The target is a DUF3000 domain-containing protein from Actinomycetota.

Target sequence: MGPTSVPPDPFRRAVEGLRSVHPRAEILLEEITAPKRLAPYAFALGATVLRHDDEVATGRLVLLHDPAGHEAWEGTLRLVTYVTADVEPEIAADQMLPEVSWSWLIDALSAAGAGHRAAGGTVTQTLSTRFGGLAGEPAAADVELRASWTPLDPDELGAHLEAWCVLLASTAGLPPPGVALLPTSA

Starting binder sequence: SNVPRVRKMSDEEIEELLERVRELIREFYGKEVSDEDISKIVDLIRDLLRKLKAGEDPHEAAREALEKAREAFSFDQLKVFFALFLALRNLVFN

A model of the two together, with the target as the first chain:
Amino acid sequence: MGPTSVPPDPFRRAVEGLRSVHPRAEILLEEITAPKRLAPYAFALGATVLRHDDEVATGRLVLLHDPAGHEAWEGTLRLVTYVTADVEPEIAADQMLPEVSWSWLIDALSAAGAGHRAAGGTVTQTLSTRFGGLAGEPAAADVELRASWTPLDPDELGAHLEAWCVLLASTAGLPPPGVALLPTSA
Amino acid sequence: SNVPRVRKMSDEEIEELLERVRELIREFYGKEVSDEDISKIVDLIRDLLRKLKAGEDPHEAAREALEKAREAFSFDQLKVFFALFLALRNLVFN
């Protein structure tokens, strides 16, 4: 049996679900080259979050599928994400930010009805202090979330992407859709 | 650097913003936080904006607000506060 141009049915349905989501205008999704050695089948999305033309956050979301199953996934599908945002040093240094940002992911999945299991990951806070010739530049600070989880139903991948977009929005500091927090012109 | 945008706002404009924040919390987070919780969150944001308008350094004022939230808020309140703080950061720092 040679290679097939048609992916397994659960993977094809999952990719169709991911492709059906059109997030809020501030989130620019694009299909990107998938990693080639993590699973027999992979699909990858990149995201850039813009606020008033400034890039404030980026992310990648990778769908993996191994029809033989994967014990660590407790299933045959896996979503893997990397989200990063530049933040002010005071935010990057706050000791509650990791728990809060992790809860944004888990709460978004729950609110979207995106059934999942085996969620795990890390939140990394980075604060860089500059010296010497760089001393006049502000400290660099960011937050980084790396996570993976197993979707329970290949027909629900749209809900998983919607939840991921909510995570991106929260991390980037976007207000809820359709909300203007600043007064109109002065 | 530049003057934070909140210093260009009147007191009336700040209160209008805070009322929009209150309604936003009620609409999008009302199942997670009570009206009493909403008032506590809005009060902390008001205190932050008022300190900035009075001339306090944005980084010091932000540090103080984050510390107060961590000491006074439940985890559900912190989740809402962090989302709002990030949404308002251009007023605080720019």

Everything said here about structure and binding is computed; no laboratory measurement supports it.

## Candidate 1: positions 75, 79 and 82

The first candidate carried Phe75→Ser/Lys79→Leu/Phe82→Tyr, in the binder's last loop and the helix after it, helix 5. It was inferior to the starting design by the score, so the starting design remained the best design so far. Phe75 had lain against the target's Met96, Glu99, Val100 and Ser103, and Ser75 had no lasting contact with any of them. Lys79 gave up a salt bridge with the target's Asp107, while Leu79 settled on Val100, Ser103 and Trp104. Tyr82 kept the nonpolar surroundings of Phe82 and added a hydrogen bond to Asp94. A likely contributor is the loss of the large Phe75 side chain, though the three replacements were not separated.

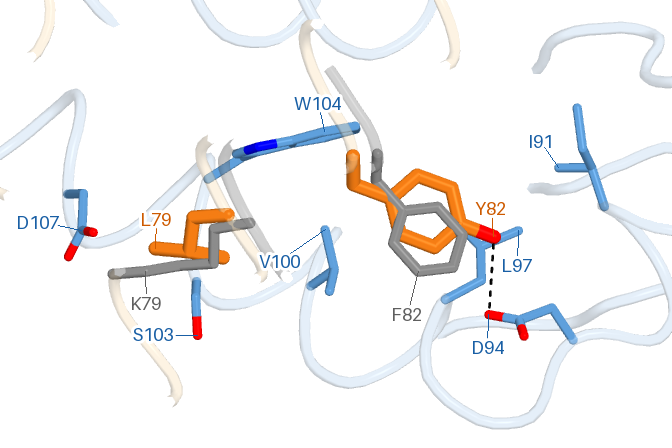
Phe82→Tyr and Lys79→Leu in the binder, with the old side chains gray, the new ones orange and target residues including Asp94, Val100, Trp104 and Asp107 blue. These views use one predicted model apiece and draw its polar contacts as dashes; the text counts only contacts that most of the models share.

## Candidate 2: positions 63, 70 and 86

Next came Arg63→Lys/Arg70→His/Leu86→Phe, two replacements in helix 4 and one in helix 5. Predicted binding was essentially unchanged, and the starting design was kept. Residue 63 only grazed the target's Glu90 as either Arg or Lys, both positively charged. At position 70, a salt bridge with Asp94 became a hydrogen bond, and contact with Met96 persisted. Phe86 reached more of the target than Leu86 had, touching Val87, Ile91, Leu97, Trp104 and Thr171, but the backbone hydrogen bond from residue 86 to Arg51 was gone. These gains and losses may roughly have offset each other.

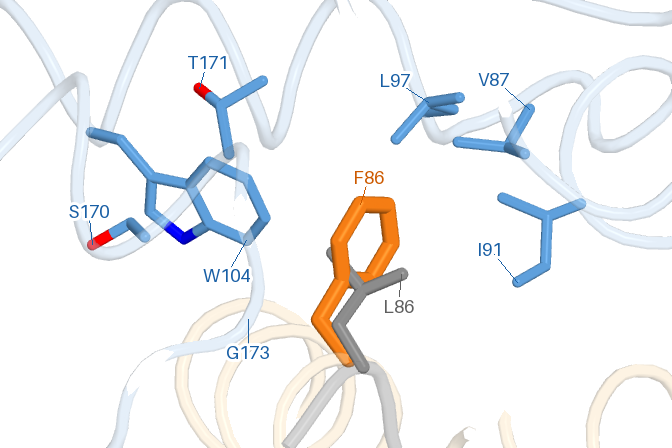
Leu86→Phe in the binder, with target residues including Val87, Ile91, Leu97, Trp104 and Thr171.

## Candidate 3: positions 75, 82 and 87

This candidate combined Phe75→Pro/Phe82→Gln/Ala87→Leu, again on the starting design. The calculation strongly disfavored it, and the best design so far did not change. Pro75 held on to none of Phe75's target contacts. Phe82 had rested on Asp94, Leu97, Val100 and Trp104; Gln82 kept only Met96 and a hydrogen bond to Asp94. Leu87 gained Trp104, Ser170 and Pro176, but the whole binder shifted on the target and the backbone hydrogen bond from residue 87 to Arg51 disappeared. Losing two aromatic side chains from a largely nonpolar patch probably hurt, although the share of each replacement is unknown.

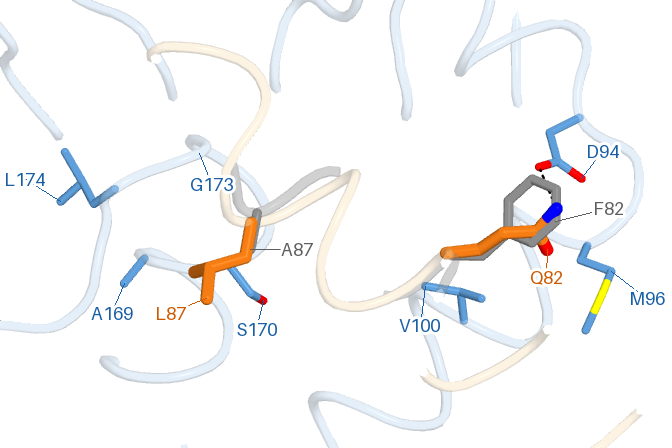
Ala87→Leu and Phe82→Gln, the old binder laid onto the new pose, with target residues including Asp94, Met96, Val100 and Ser170.

## Candidate 4: position 82

Here a single replacement, Phe82→Glu, was made in the starting design. It was far less likely to bind, by the model, and was not carried forward. Phe82 had covered the target's Leu97, Val100 and Trp104 beside Asp94. With Glu82, the model gave no dependable placement of the binder, so no new contacts can be read. A negative charge is a poor stand-in for an aromatic ring on a nonpolar surface next to an aspartate, which probably explains the result in this setting.

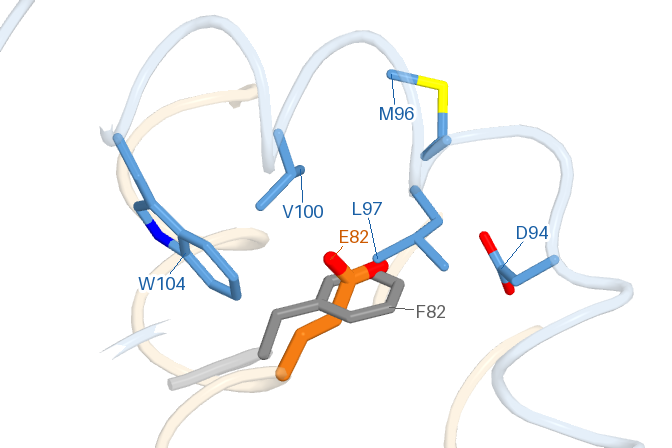
Phe82→Glu, the variant laid onto the earlier design's pose, with target residues Asp94, Met96, Leu97, Val100 and Trp104.

## Candidate 5: positions 9, 82 and 91

The fifth candidate was Met9→Leu/Phe82→Leu/Leu91→Glu, spanning an early loop and helix 5. It brought a predicted loss, and the starting design stayed in place. Residue 9 moved from the target's Pro183 to Leu182. Leu82 touched only Val100, a fraction of what Phe82 had covered. Glu91 still lay against Leu182, but as a charged side chain on a nonpolar one. The smaller contact at 82 and the charge at 91 are both plausible causes, and the candidate cannot tell them apart.

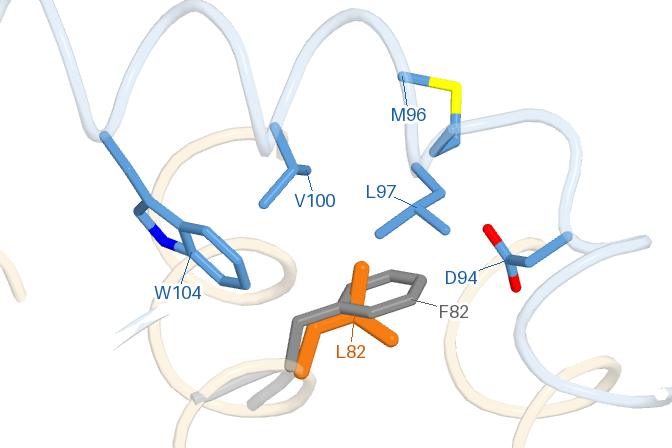
Phe82→Leu in the binder, with target residues Asp94, Met96, Leu97, Val100 and Trp104.

## Candidate 6: position 70

Arg70→His was then tried alone in helix 4 of the starting design. By the score it was about level with its parent, which was retained. Arg70 had formed a salt bridge with the target's Asp94 and rested on Met96. His70 made a hydrogen bond to Asp94 and stayed against Met96. Since histidine can still offer a polar partner to the aspartate, the near-tie is reasonable.

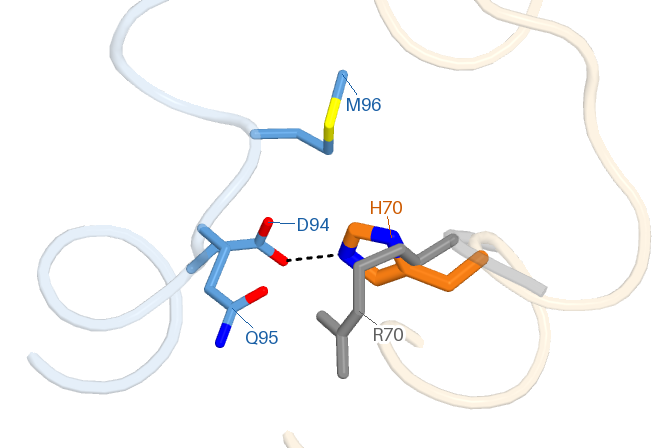
Arg70→His in the binder, with target residues Asp94, Gln95 and Met96.

## Candidate 7: positions 24, 28 and 83

Leu24→Phe/Phe28→Asn/Ala83→Val changed two positions in helix 2 and one in helix 5. The candidate was less likely to bind, by the model, and the starting design was kept. Phe24 still met the target's Pro176 and Val179 but no longer Leu181. Phe28 had sat on the same proline and valine, whereas Asn28 had no stable contact. Val83 now lay against Trp104, which Ala83 had only skimmed. Putting a polar side chain in place of Phe28 on a nonpolar patch is the likeliest weakness, though it was not tested alone.

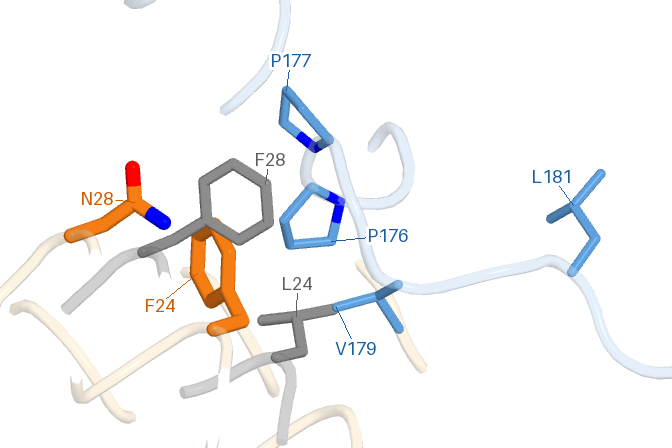
Leu24→Phe and Phe28→Asn in the binder, with target residues Pro176, Pro177, Val179 and Leu181.

## Candidate 8: position 70

Position 70 was revisited with Arg70→Glu, again alone on the starting design. Predicted binding barely moved, and the parent was retained. The salt bridge with the target's Asp94 was replaced by two negative charges near each other, while contact with Met96 survived. Charge alone would suggest a penalty, so the contacts do not explain the tie; the salt bridge may simply count for little in this prediction.

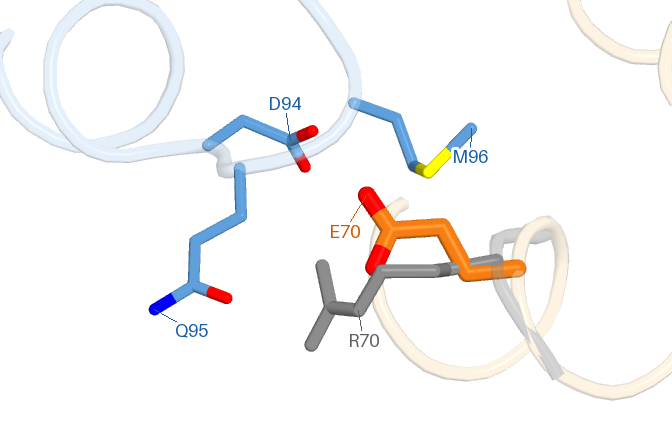
Arg70→Glu in the binder, with target residues Asp94, Gln95 and Met96.

## Candidate 9: position 66

Leu66→Val shortened a nonpolar side chain in helix 4. The calculation neither favored nor disfavored it to any real degree, and the starting design remained the best design so far. Leu66 had rested on the target's Glu90 and Ile91; Val66 touched Ile91 and Asp94. Both side chains are nonpolar, and the modest loss of size seems to have been tolerated.

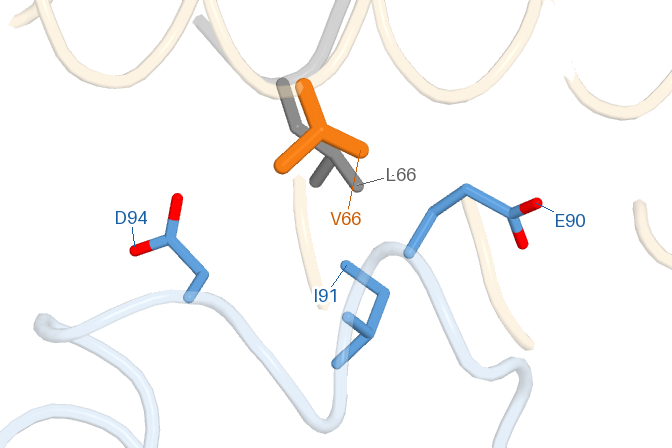
Leu66→Val in the binder, with target residues Glu90, Ile91 and Asp94.

## Candidate 10: positions 78, 81 and 82

Three replacements in helix 5, Leu78→Val/Phe81→Tyr/Phe82→Glu, were made together in the starting design. The result was superior by the score, and all three were carried forward in a new best design so far. The binder shifted on the target. Val78 now lay on Glu99 and Val100 instead of Met96, and Tyr81, where Phe81 had no lasting contact, reached Met96. Glu82 touched Val100 and Trp104 and formed a hydrogen bond to Ser103, despite sitting near the like-charged Asp107. That hydrogen bond may help glutamate fit this shifted pose, but the gain belongs to the set, not to any one replacement.

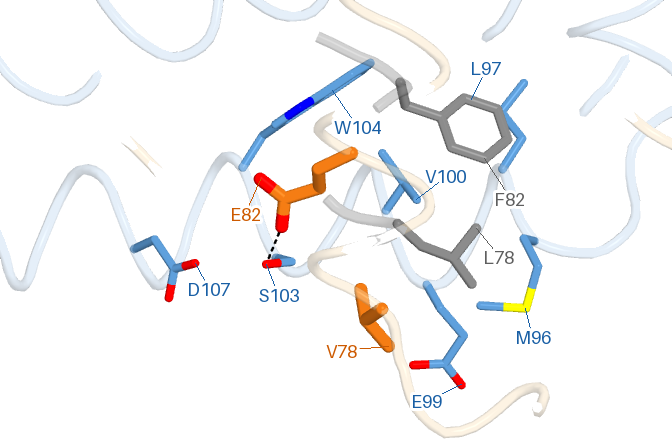
Phe82→Glu and Leu78→Val in the binder, with target residues including Met96, Val100, Ser103, Trp104 and Asp107.

## Candidate 11: positions 5, 70 and 94

Built on that design, this candidate added Arg5→Leu/Arg70→Leu/Asn94→Glu. It was far inferior by the score, and none of the three was kept. Arg5, in helix 1, had made a hydrogen bond to the backbone of the target's Pro183 and touched Ser185; Leu5 had no steady contact. Leu70 gained Met96 but lost the salt bridge with Asp94. Asn94, at the binder's end, had a hydrogen bond to Arg51 that Glu94 did not replace, and the pose shifted again. Losing several polar links at once probably mattered, but the blame cannot be divided.

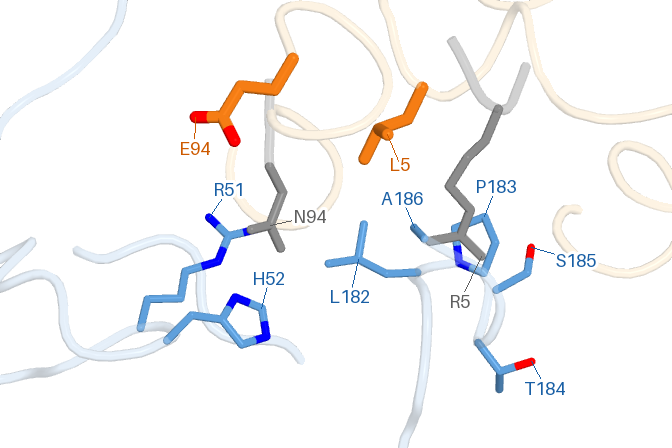
Arg5→Leu and Asn94→Glu in the binder, with target residues including Arg51, Pro183, Thr184 and Ser185.

## Candidate 12: position 87

Ala87→Leu was introduced by itself into the best design so far. The model rated it more likely to bind, and the replacement was carried forward. In the shifted pose Ala87 had no steady contact, and Leu87 did no more than brush the target's Leu181. Elsewhere, Phe85 gained Met96 while Arg20 lost a hydrogen bond to the backbone of Ala180. Such small changes do not really account for the predicted gain.

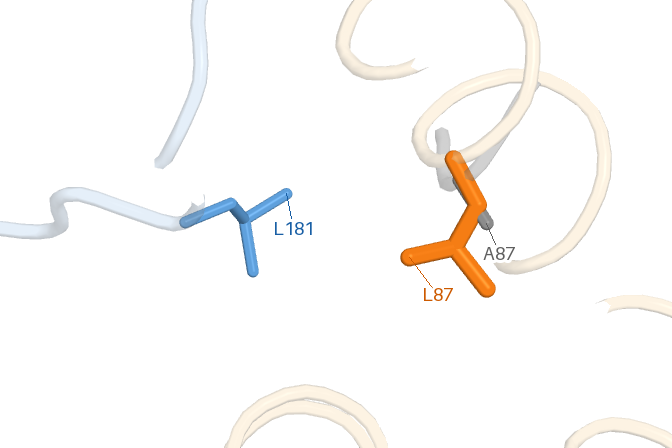
Ala87→Leu in the binder, with the target's Leu181.

## Candidate 13: positions 81, 86 and 89

The next set, Tyr81→His/Leu86→Ile/Arg89→Lys, lay entirely in helix 5. Predicted binding was sharply reduced, and the best design so far was unchanged. Before, Tyr81 had touched the target's Met96 and Leu86 had skimmed the stretch from Gly173 to Pro176. Arg89 had done much more, with hydrogen bonds to the backbone of Asp86, Thr171 and Ala172 and a salt bridge with Glu88. Afterwards the model could not place the binder reliably. Lysine keeps the charge but has fewer hydrogen-bonding groups than arginine, a possible reason within this combined change.

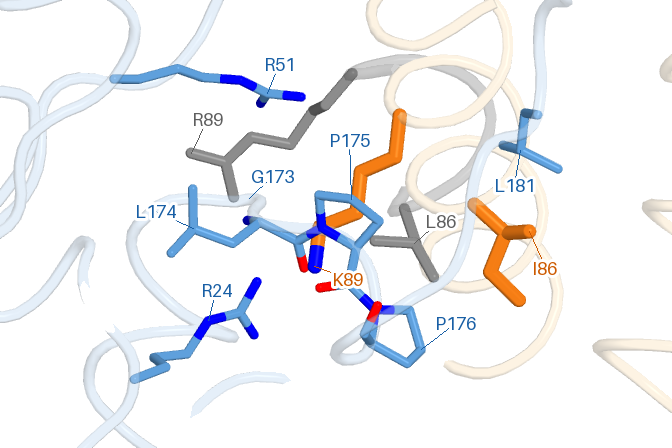
Arg89→Lys and Leu86→Ile, the variant laid onto the earlier design's pose, with target residues including Arg51, Gly173, Pro175 and Leu181.

## Candidate 14: positions 20, 81 and 90

Arg20→Thr/Tyr81→Met/Asn90→Trp followed, one replacement in helix 2 and two in helix 5. The calculation heavily disfavored the candidate, which was dropped. Thr20 lay against the target's Leu181 but lost Arg20's hydrogen bond to that residue's backbone. Met81 kept Tyr81's contact with Met96. Asn90 had formed hydrogen bonds to Arg51 and to the backbone of Gly173; Trp90 instead covered Pro175 and Leu181. The added nonpolar contact apparently did not make up for the lost hydrogen bonds, though the replacements were not tested separately.

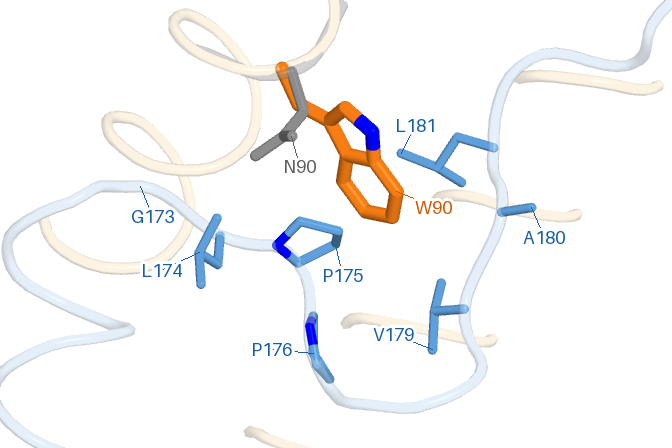
Asn90→Trp in the binder, with target residues including Gly173, Pro175, Pro176 and Leu181.

## Candidate 15: positions 81, 91 and 93

This candidate carried Tyr81→Met/Leu91→Glu/Phe93→Tyr in helix 5. It was much less likely to bind, by the model, and the best design so far stood. Leu91 had rested on the target's Leu181 and Leu182, Phe93 on Glu88 and Tyr81 on Met96. No trustworthy pose came back, so what replaced those contacts is unknown. A negative charge facing two leucines is the most suspect of the three changes, as an inference only.

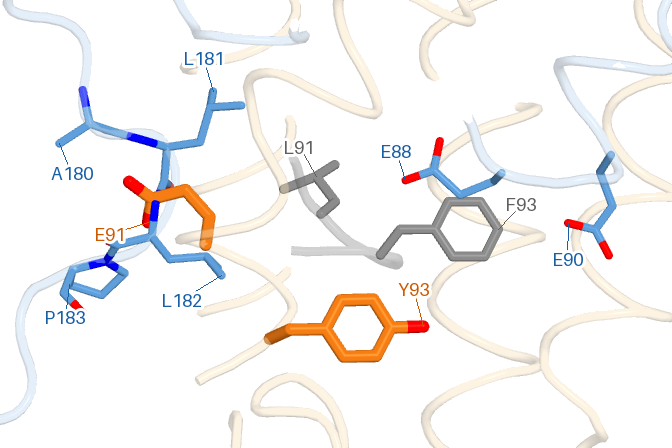
Leu91→Glu and Phe93→Tyr, the variant laid onto the earlier design's pose, with target residues including Glu88, Leu181, Leu182 and Pro183.

## Candidate 16: positions 56, 86 and 94

Glu56→Met/Leu86→Phe/Asn94→Gln was also made in the best design so far. Predicted binding held about steady, and the replacements were not adopted. Residue 56 had no steady target contact before or after. Phe86 lay firmly on the target's Pro175, Pro176 and Leu181, which Leu86 had at most skimmed, while Gln94 had a looser hold on Arg51 than Asn94. Leu17 also lost Leu181, so the new aromatic contact may have been offset elsewhere.

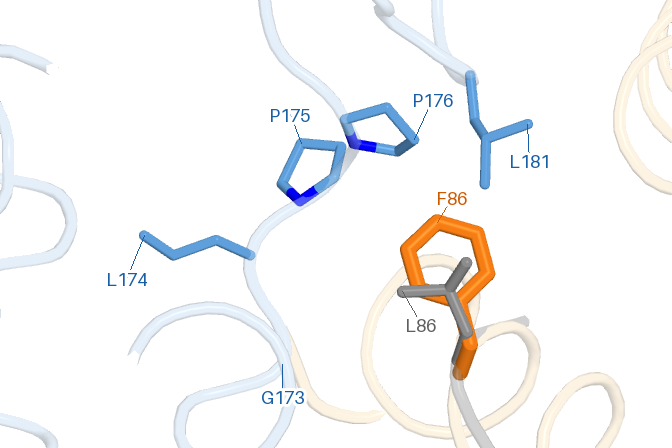
Leu86→Phe in the binder, with target residues Gly173, Leu174, Pro175, Pro176 and Leu181.

## The overall best design

The best design overall was the one from candidate 12, superior to the starting design by the score. It carries Leu78→Val/Phe81→Tyr/Phe82→Glu/Ala87→Leu.

Final binder sequence: SNVPRVRKMSDEEIEELLERVRELIREFYGKEVSDEDISKIVDLIRDLLRKLKAGEDPHEAAREALEKAREAFSFDQVKVYEALFLLLRNLVFN

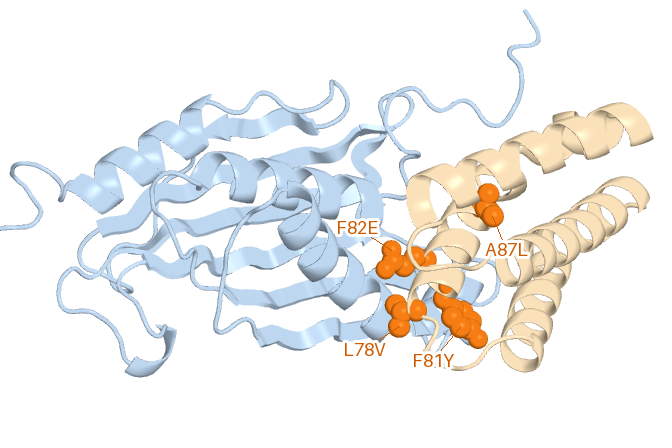
The whole final complex, with the target pale blue, the binder pale orange and the side chains that differ from the start shown as orange spheres.

## What this target wants from a binder

The predictions favor nonpolar side chains in two places. Binder residues 75, 78 and 85 cover the target's surface around Met96, Leu97 and Val100, and residues 17, 24, 28 and 91 cover Pro176, Val179, Leu181 and Leu182. Small or polar replacements at 75 and 28, and glutamate at 91, appeared only in losing sets, so they are best avoided, with the caution that none was tested alone.

Position 82 depends on its surroundings: glutamate alone was strongly disfavored in the original pose, yet it belonged to the favored set with Val78 and Tyr81. Leucine at 87 helped by itself once that set was in place.

Around the edge, the final model uses polar side chains: Arg5, Arg20, Arg89 and Asn90 form hydrogen bonds with the target, and Arg89 also pairs with Glu88. Replacing any of them coincided with a large predicted loss, always in company with other changes. Positions 66 and 70 are more forgiving: valine at 66, and histidine or glutamate at 70, changed little.